# Reshaping an antibody interface on a helix-turn-helix transcriptional regulator

The target is a helix-turn-helix transcriptional regulator from Acetobacteraceae.

Target sequence: MSPVSLLSIREVASRVGLSSGYLRKLVIAQKFPAPSHRFGPRAVRWLDSDLEAWLKKNASKRGGPKDDERNKE

Starting antibody, VH and VL, each numbered sequentially along the chain shown: VH: QVQLVQSGAEVKKPGASVKLSCKASGYDFLLYFAHWVRQAPGQSLEWLGWINLFFNVVQYSQKFQDRVTITRDTSARTSYMELSSLRSGDTAVYFCARTPLLSRSGALDYWGKGTLVTVSS VL: DIQMTQSPDSLAVSLGERATINCKSSQSVFDSDSGINYLAWYQQKPGQPPKVLIYWASTRESGVPDRFSASGSGTDFTLTISSLQAADVAVYYCHQSLGFTITFGQGTKVEIK

Backbone model:
């Protein structure tokens, strides 16, 4: 399996446990990354590595210290 | 070291509620689903639900949706499961488990040791 | 919810022999968009939480011995232990994760004959 995958909105929604409609709403509101690839009007894709990086970056902003930082103390 | 540390055993009477906790350490708490799964003595595994810890979105089993509530406390890196209107059939070991967001497998890749809940008069 | 049914409920196998466990789902666990069967196998030893062995119907989790293999698609799935060892005495569960819900089979207890 490739370490880099292009994901449809259905695949992204399934992996994060959101409906596709809610996910689209978050994209429009800029609270989730926009698709990185467009192959047609209804053929947009996300790069899984970009999503992972975005999640990691935004997890550190949402709460207090990351779990790893608490463990260092 | 990934750890899921669950709260201690509980003894409850029928009709009561129980709220169990699962404290995570050694990984990025918000980058996961937290699942709750129970196992009555000598019985099979029953999934109760999950919480997407990043988006704070829950999904419950149809069987339990009227009695189960799953929540999080991000500052404590802890998920909670509350089961109301307890009955003797709810006597079980209750596990928490995790799945990474964007997991290719969708598997519950790490499990807590479980909390025994006993429901008796 | 999709119902998962395992057979047999228990199985006694001589050391070094093959053990075979079947799992059937009430509906297909195949996702046509991804091409994936969302079917996993777990091992649970006495007094321990379950541990994932197989995901996507046939893919071994890292660190799982190659004597464990699995196959199937749609609604019919099989877990095989090619040469049973003492450490393999456990209860085995199949598990589906299609969509947003999860269902476990009732389990198959594997013992040494």

Every structure and every outcome below is computed, not measured, so each statement about binding is a prediction drawn from a model.

## VH D28W with VH L101Y

This round makes two VH substitutions in the starting design, the first parent: D28W in CDR-H1 and L101Y in CDR-H3. The pair greatly underperforms the parent in silico, and the parent stays. Before the change, D28 has no steady contact with the target, while L101 rests against target L55. The model cannot place the variant reliably, so its contacts do not explain the fall or show which substitution matters more.

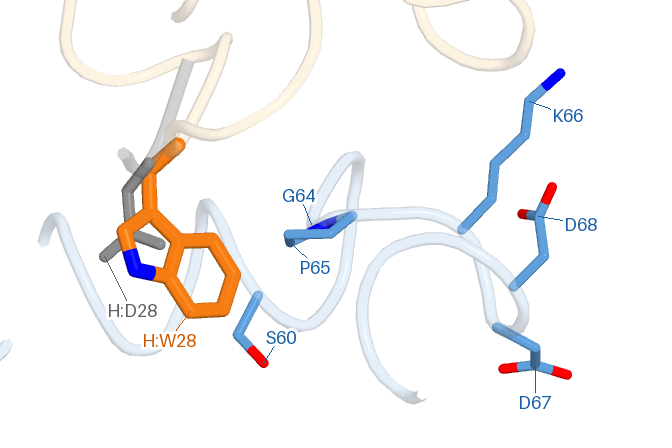
VH D28W beside target residues S60, G64, K66 and D68, with the old side chain in gray, the new one in orange and the target in blue. Here and below, any dashes link polar atoms that lie close in one sampled model; some don't hold up in repeat predictions, and the text doesn't count them.

## VH D28R with VL F100N

Here VH D28R is paired with VL F100N in CDR-L3. Predicted affinity falls plainly, and neither substitution is kept. R28 does find partners: it lies against target K56, hydrogen-bonds to that residue's backbone and also bonds to target S60. On the other side, F100 covers target G17 and L18 in the parent, whereas N100 only grazes them and S14. Losing a large aromatic surface may cost more than the new polar contacts return, though the pair does not separate the two effects.

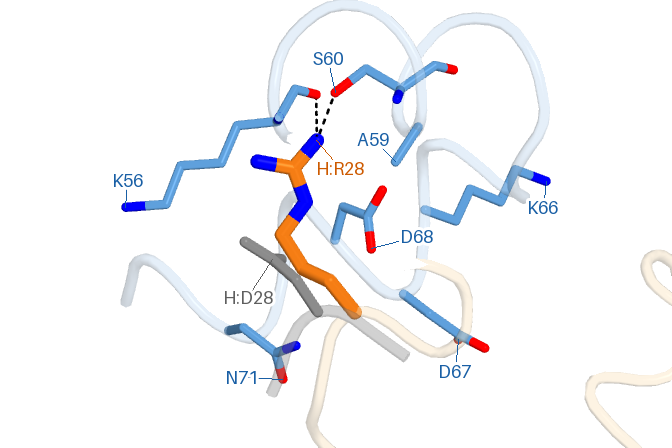
VH D28R beside target residues K56, A59 and S60.

## VH L102G with VH G106R

Both substitutions, L102G and G106R, fall in CDR-H3. The modelled interaction gets weaker, and the parent is unchanged. L102 packs against target L51, E52 and L55; G102 keeps only a backbone-to-backbone hydrogen bond with target R15. R106 gains a hydrogen bond to target S14, and the neighbouring L101 and R104 pick up contacts with V16 and R15. A likely reason for the fall is that glycine has no side chain to replace leucine's greasy surface.

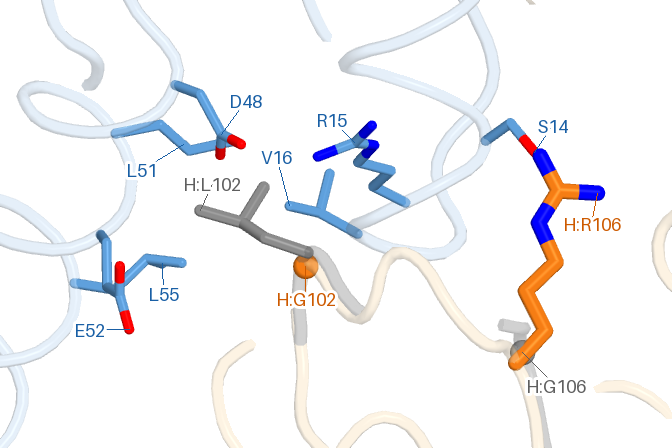
VH L102G and G106R beside target residues S14, R15, L51, E52 and L55.

## VH A34I with VH L102G

L102G returns, now alongside A34I in CDR-H1. The combination underperforms the parent by a wide margin in silico and is dropped. A34 makes no steady contact with the target, so any effect of the larger isoleucine would have to be indirect. The variant's modelled pose is too uncertain to read, and the size of the drop remains unexplained.

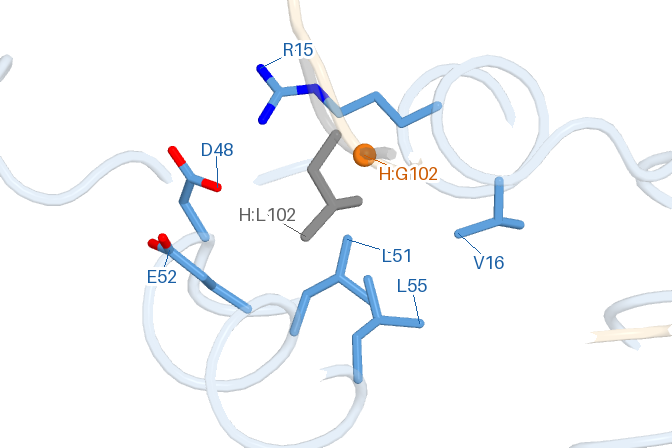
VH L102G, from the pair with A34I, beside target residues R15, L51, E52 and L55.

## VH D28T, VH N56D and VH L102G

Three VH substitutions come together: D28T in CDR-H1, N56D in CDR-H2 and L102G in CDR-H3. Predicted affinity drops plainly, so the parent holds. T28 only brushes target A59, and position 56 has no steady contact before or after. G102 again swaps its packing on L51, E52 and L55 for a backbone-to-backbone bond with R15. F55 and V57 gain contacts with the target, but F33, W50 and L101 each lose one. The missing leucine side chain is a plausible contributor, not a proven sole cause.

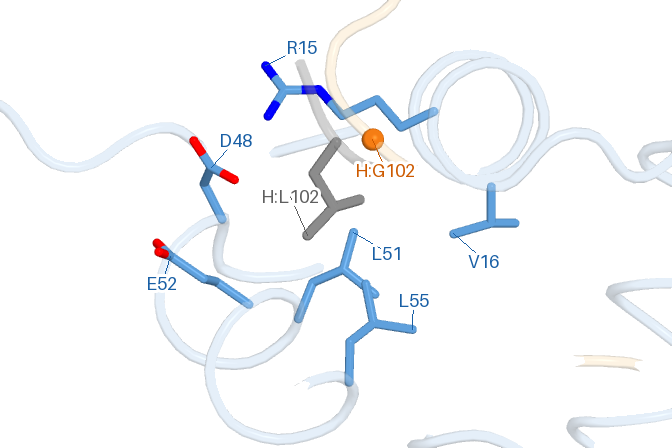
VH L102G, from the triple with D28T and N56D, beside target residues R15, L51, E52 and L55.

## VH F33L, VH L101H and VL D33T

This round joins VH F33L, VH L101H and VL D33T, the last in CDR-L1. The modelled interaction becomes much weaker, and all three are discarded. In the parent, VH F33 packs on target R15, V16 and G17, VH L101 on L55, and VL D33 forms a salt bridge with R10. No dependable pose exists for the variant. Threonine carries no charge with which to keep the salt bridge, which may be part of the loss.

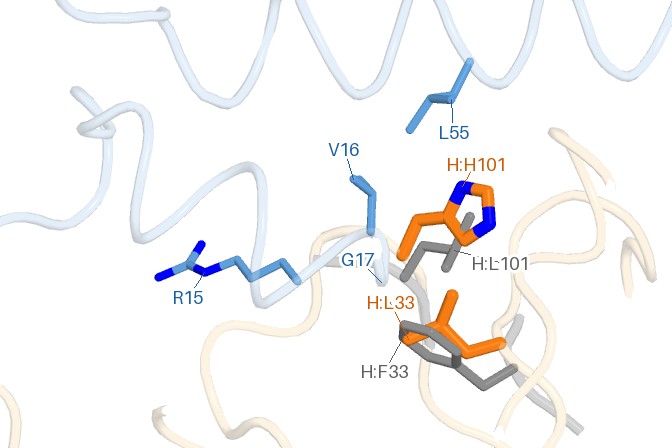
VH F33L and L101H beside target residues R15, V16, G17 and L55.

## VH F33H with VL S34Y

The next pair is VH F33H and VL S34Y. It falls far behind the parent in silico, which therefore remains in place. F33 is the main contact at stake, lying against target R15, V16 and G17; VL S34 merely grazes target E11. Histidine is smaller and more polar than phenylalanine, so it may fill this spot less well. The variant's placement is unreliable, however, and the added bulk of Y34 could also matter.

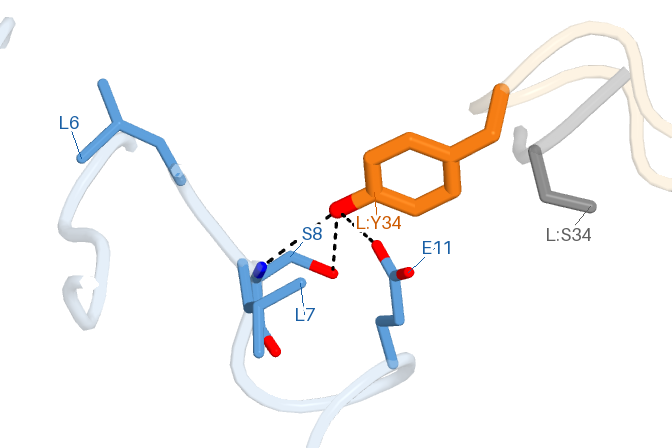
VL S34Y beside target residues L6, L7, S8 and E11.

## VH F54L with VH L102Y

F54L in CDR-H2 is combined with L102Y in CDR-H3. Predicted affinity falls steeply, and the parent is retained. F54 is a broad contact, spanning target W54, L55, N58, A59 and R62, with its own backbone hydrogen-bonded to R62. L102 covers L51, E52 and L55. Leucine offers less surface than phenylalanine at 54, which may hurt, but without a trustworthy pose the two changes cannot be weighed separately.

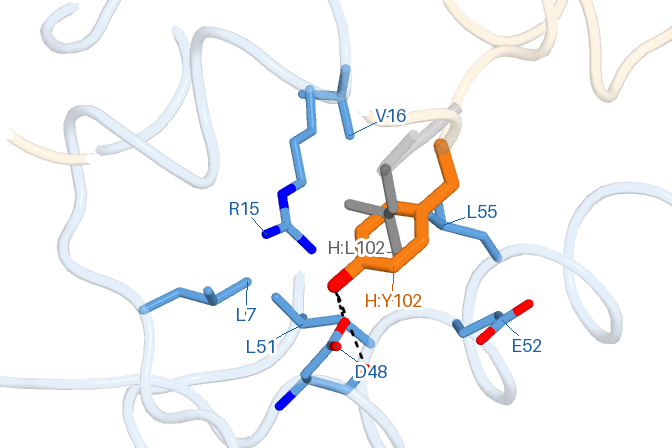
VH L102Y beside target residues R15, L51, E52 and L55.

## VH G26P with VH F55L

Now G26P in CDR-H1 accompanies F55L in CDR-H2. The pair plainly underperforms in silico, leaving the parent as it was. G26 has only a faint contact with target D68, and P26 has none that lasts. F55 matters more in the model: it packs on target L18, L26 and F32, while L55 of VH reaches only L18. The smaller, non-aromatic side chain probably leaves part of this greasy patch uncovered.

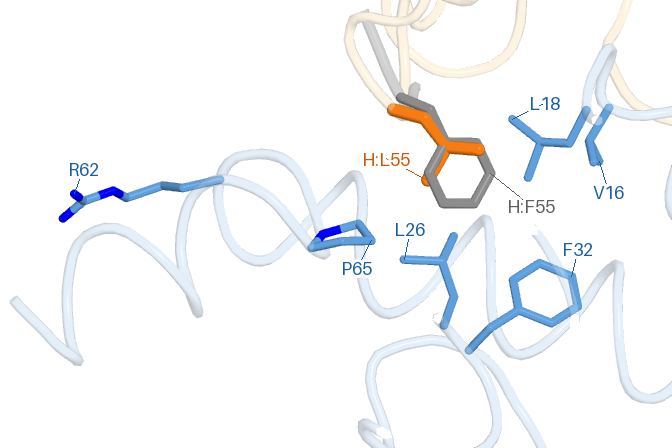
VH F55L beside target residues L18, L26 and F32.

## VH R104Q with VL F100T

VH R104Q in CDR-H3 is tried with VL F100T. The modelled interaction weakens greatly, and neither change is carried forward. R104 hydrogen-bonds to the backbone of target S2 and forms a salt bridge with D48, but also sits near the like-charged R15. F100 packs on G17 and L18. Threonine's smaller, non-aromatic side chain may cover those two residues poorly; the uncertain pose leaves the role of Q104 open.

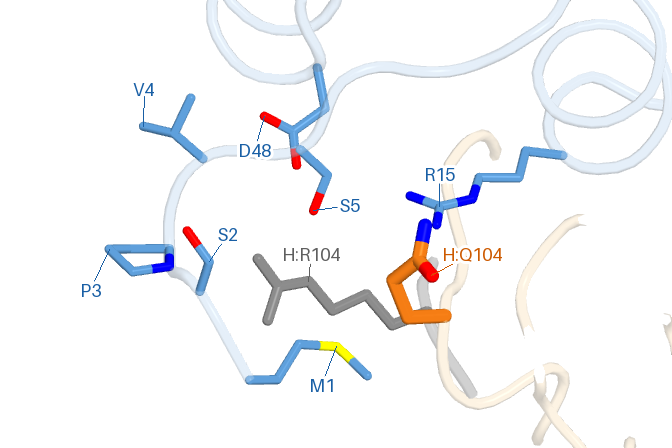
VH R104Q, laid onto the pose of the earlier design, beside target residues S2, R15 and D48.

## VH Y27E with VH F55V

Y27E in CDR-H1 joins F55V in CDR-H2. Far lower predicted affinity results, and the parent stands. Y27 has no steady contact with the target, whereas F55 packs on L18, L26 and F32. Valine is much smaller than phenylalanine and may fill that patch poorly. The model places the variant without confidence, so a contribution from the new charge at position 27 cannot be excluded.

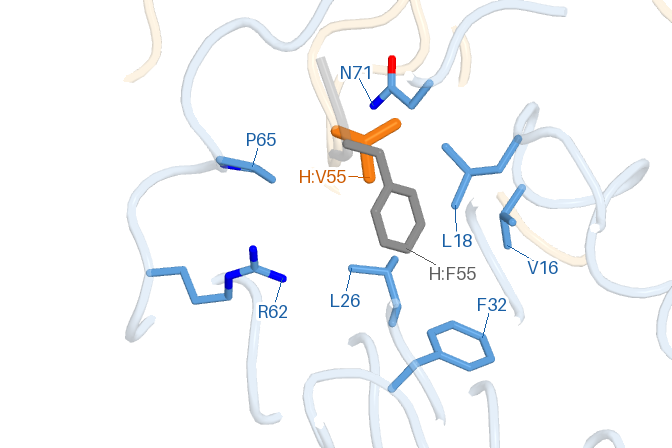
VH F55V beside target residues L18, L26 and F32.

## VH L31E, VH N52L and VL F100K

Three contact positions change at once: VH L31E, VH N52L and VL F100K. In silico the variant does far worse than the parent and is set aside. L31 packs on target L55, K56 and A59; N52 hydrogen-bonds to the backbone of V16; F100 covers G17 and L18. Leucine's side chain cannot hydrogen-bond, so N52L probably forfeits that link. With no reliable pose, the loss cannot be divided among the three.

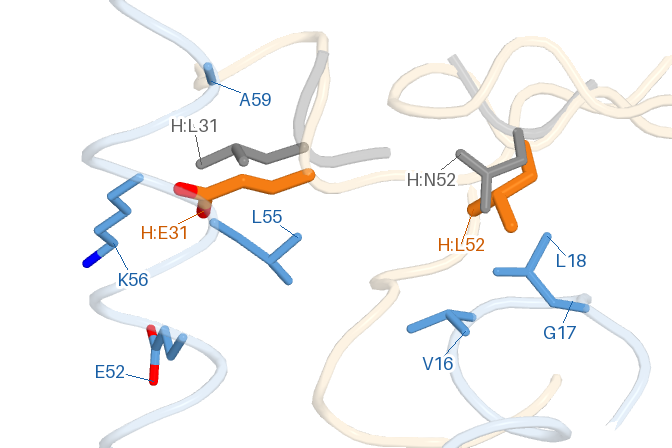
VH L31E and N52L, laid onto the pose of the earlier design, beside target residues V16, L55, K56 and A59.

## VH L101I with VL D31N

VH L101I in CDR-H3 is paired with VL D31N in CDR-L1. The modelled interaction gets stronger, and both substitutions enter the new parent. I101 keeps the contact with target L55 and adds V16. N31 gives up a salt bridge with target R10 for a hydrogen bond to E11, while VL D33 retains its own salt bridge with R10. D33 also gains a hydrogen bond to S8, and VL Y38 gains one to E11. The wider greasy contact at 101 may help, but the pair leaves the credit shared.

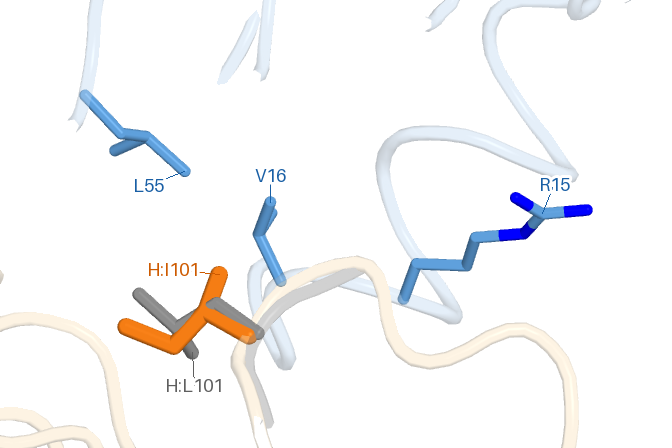
VH L101I beside target residues R15, V16 and L55.

## VH L30E with VH R104F

On the new parent, L30E in CDR-H1 is combined with R104F in CDR-H3. Predicted affinity falls sharply, and the parent keeps I101 and N31 without these additions. E30 still packs on target A59 and forms a salt bridge with R62, a residue L30 already touches. F104 packs on R15 and D48, replacing R104's salt bridge with D48 and its hydrogen bond to the backbone of P3. VH F54 also loses its packing on R62. These exchanges do not clearly account for so large a drop.

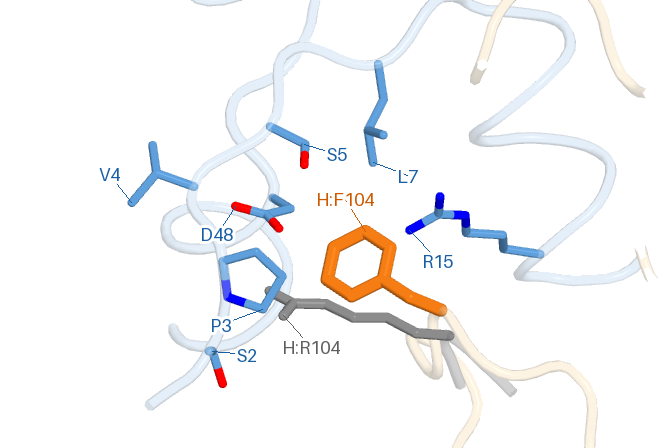
VH R104F beside target residues P3, R15 and D48.

## VH D28T, VH R104P and VL I102R

This round brings VH D28T, VH R104P and VL I102R together. The trio outperforms the parent in silico, and all three join I101 and N31 in the design. T28 only skims target A59, and VL position 102 lacks steady contact before and after. P104 gives up the salt bridge with D48 and the bond to P3's backbone, keeping just a light touch on R15. Meanwhile the backbone of VH L102 gains a hydrogen bond to R15, with its leucine side chain still in place. That bond may contribute, but the round cannot isolate it.

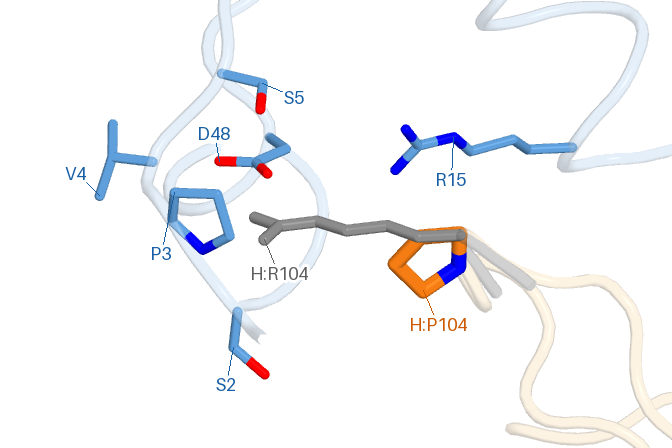
VH R104P beside target residues P3, R15 and D48.

## The best design

The best design carries VH D28T, L101I and R104P with VL D31N and I102R. Its predicted affinity is far above that of the starting antibody, and its modelled interface is confident.

Best design, VH and VL: VH: QVQLVQSGAEVKKPGASVKLSCKASGYTFLLYFAHWVRQAPGQSLEWLGWINLFFNVVQYSQKFQDRVTITRDTSARTSYMELSSLRSGDTAVYFCARTPILSPSGALDYWGKGTLVTVSS VL: DIQMTQSPDSLAVSLGERATINCKSSQSVFNSDSGINYLAWYQQKPGQPPKVLIYWASTRESGVPDRFSASGSGTDFTLTISSLQAADVAVYYCHQSLGFTRTFGQGTKVEIK

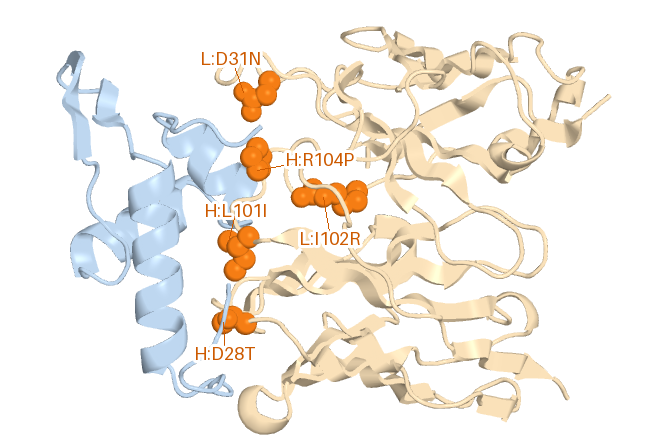
The whole complex, with the target in pale blue, the antibody in pale orange and the side chains that differ from the start as orange spheres.

## What this target wants from a binder

The predictions favor a broad greasy surface on VH, with polar contacts around it. At VH 33, 54 and 55, phenylalanine is the safest choice: every smaller or more polar replacement sits in a weaker variant, although always with a partner. F55 faces target L18, L26 and F32, and F54 spans W54 to R62. Leucine suits VH 102, where glycine and tyrosine appear only in losing combinations. At VH 101, isoleucine fits the better design, while tyrosine and histidine do not.

VL F100 also looks worth keeping, since asparagine, threonine and lysine all accompany losses. Retaining VL D33 preserves a salt bridge with target R10, and retaining VH N52 preserves a bond to the backbone of V16. Acidic replacements at VH 30 and 31 are best avoided, with the same caution about partners.

VH 104 is less simple. Proline is in the best design, glutamine and phenylalanine in much weaker ones, so losing the salt bridge with D48 is not decisive by itself. Threonine at VH 28 appears in both a losing and a winning combination, and VL R102 has no steady contact to explain its part. Those two are tolerated in the best design, but their separate value is unknown.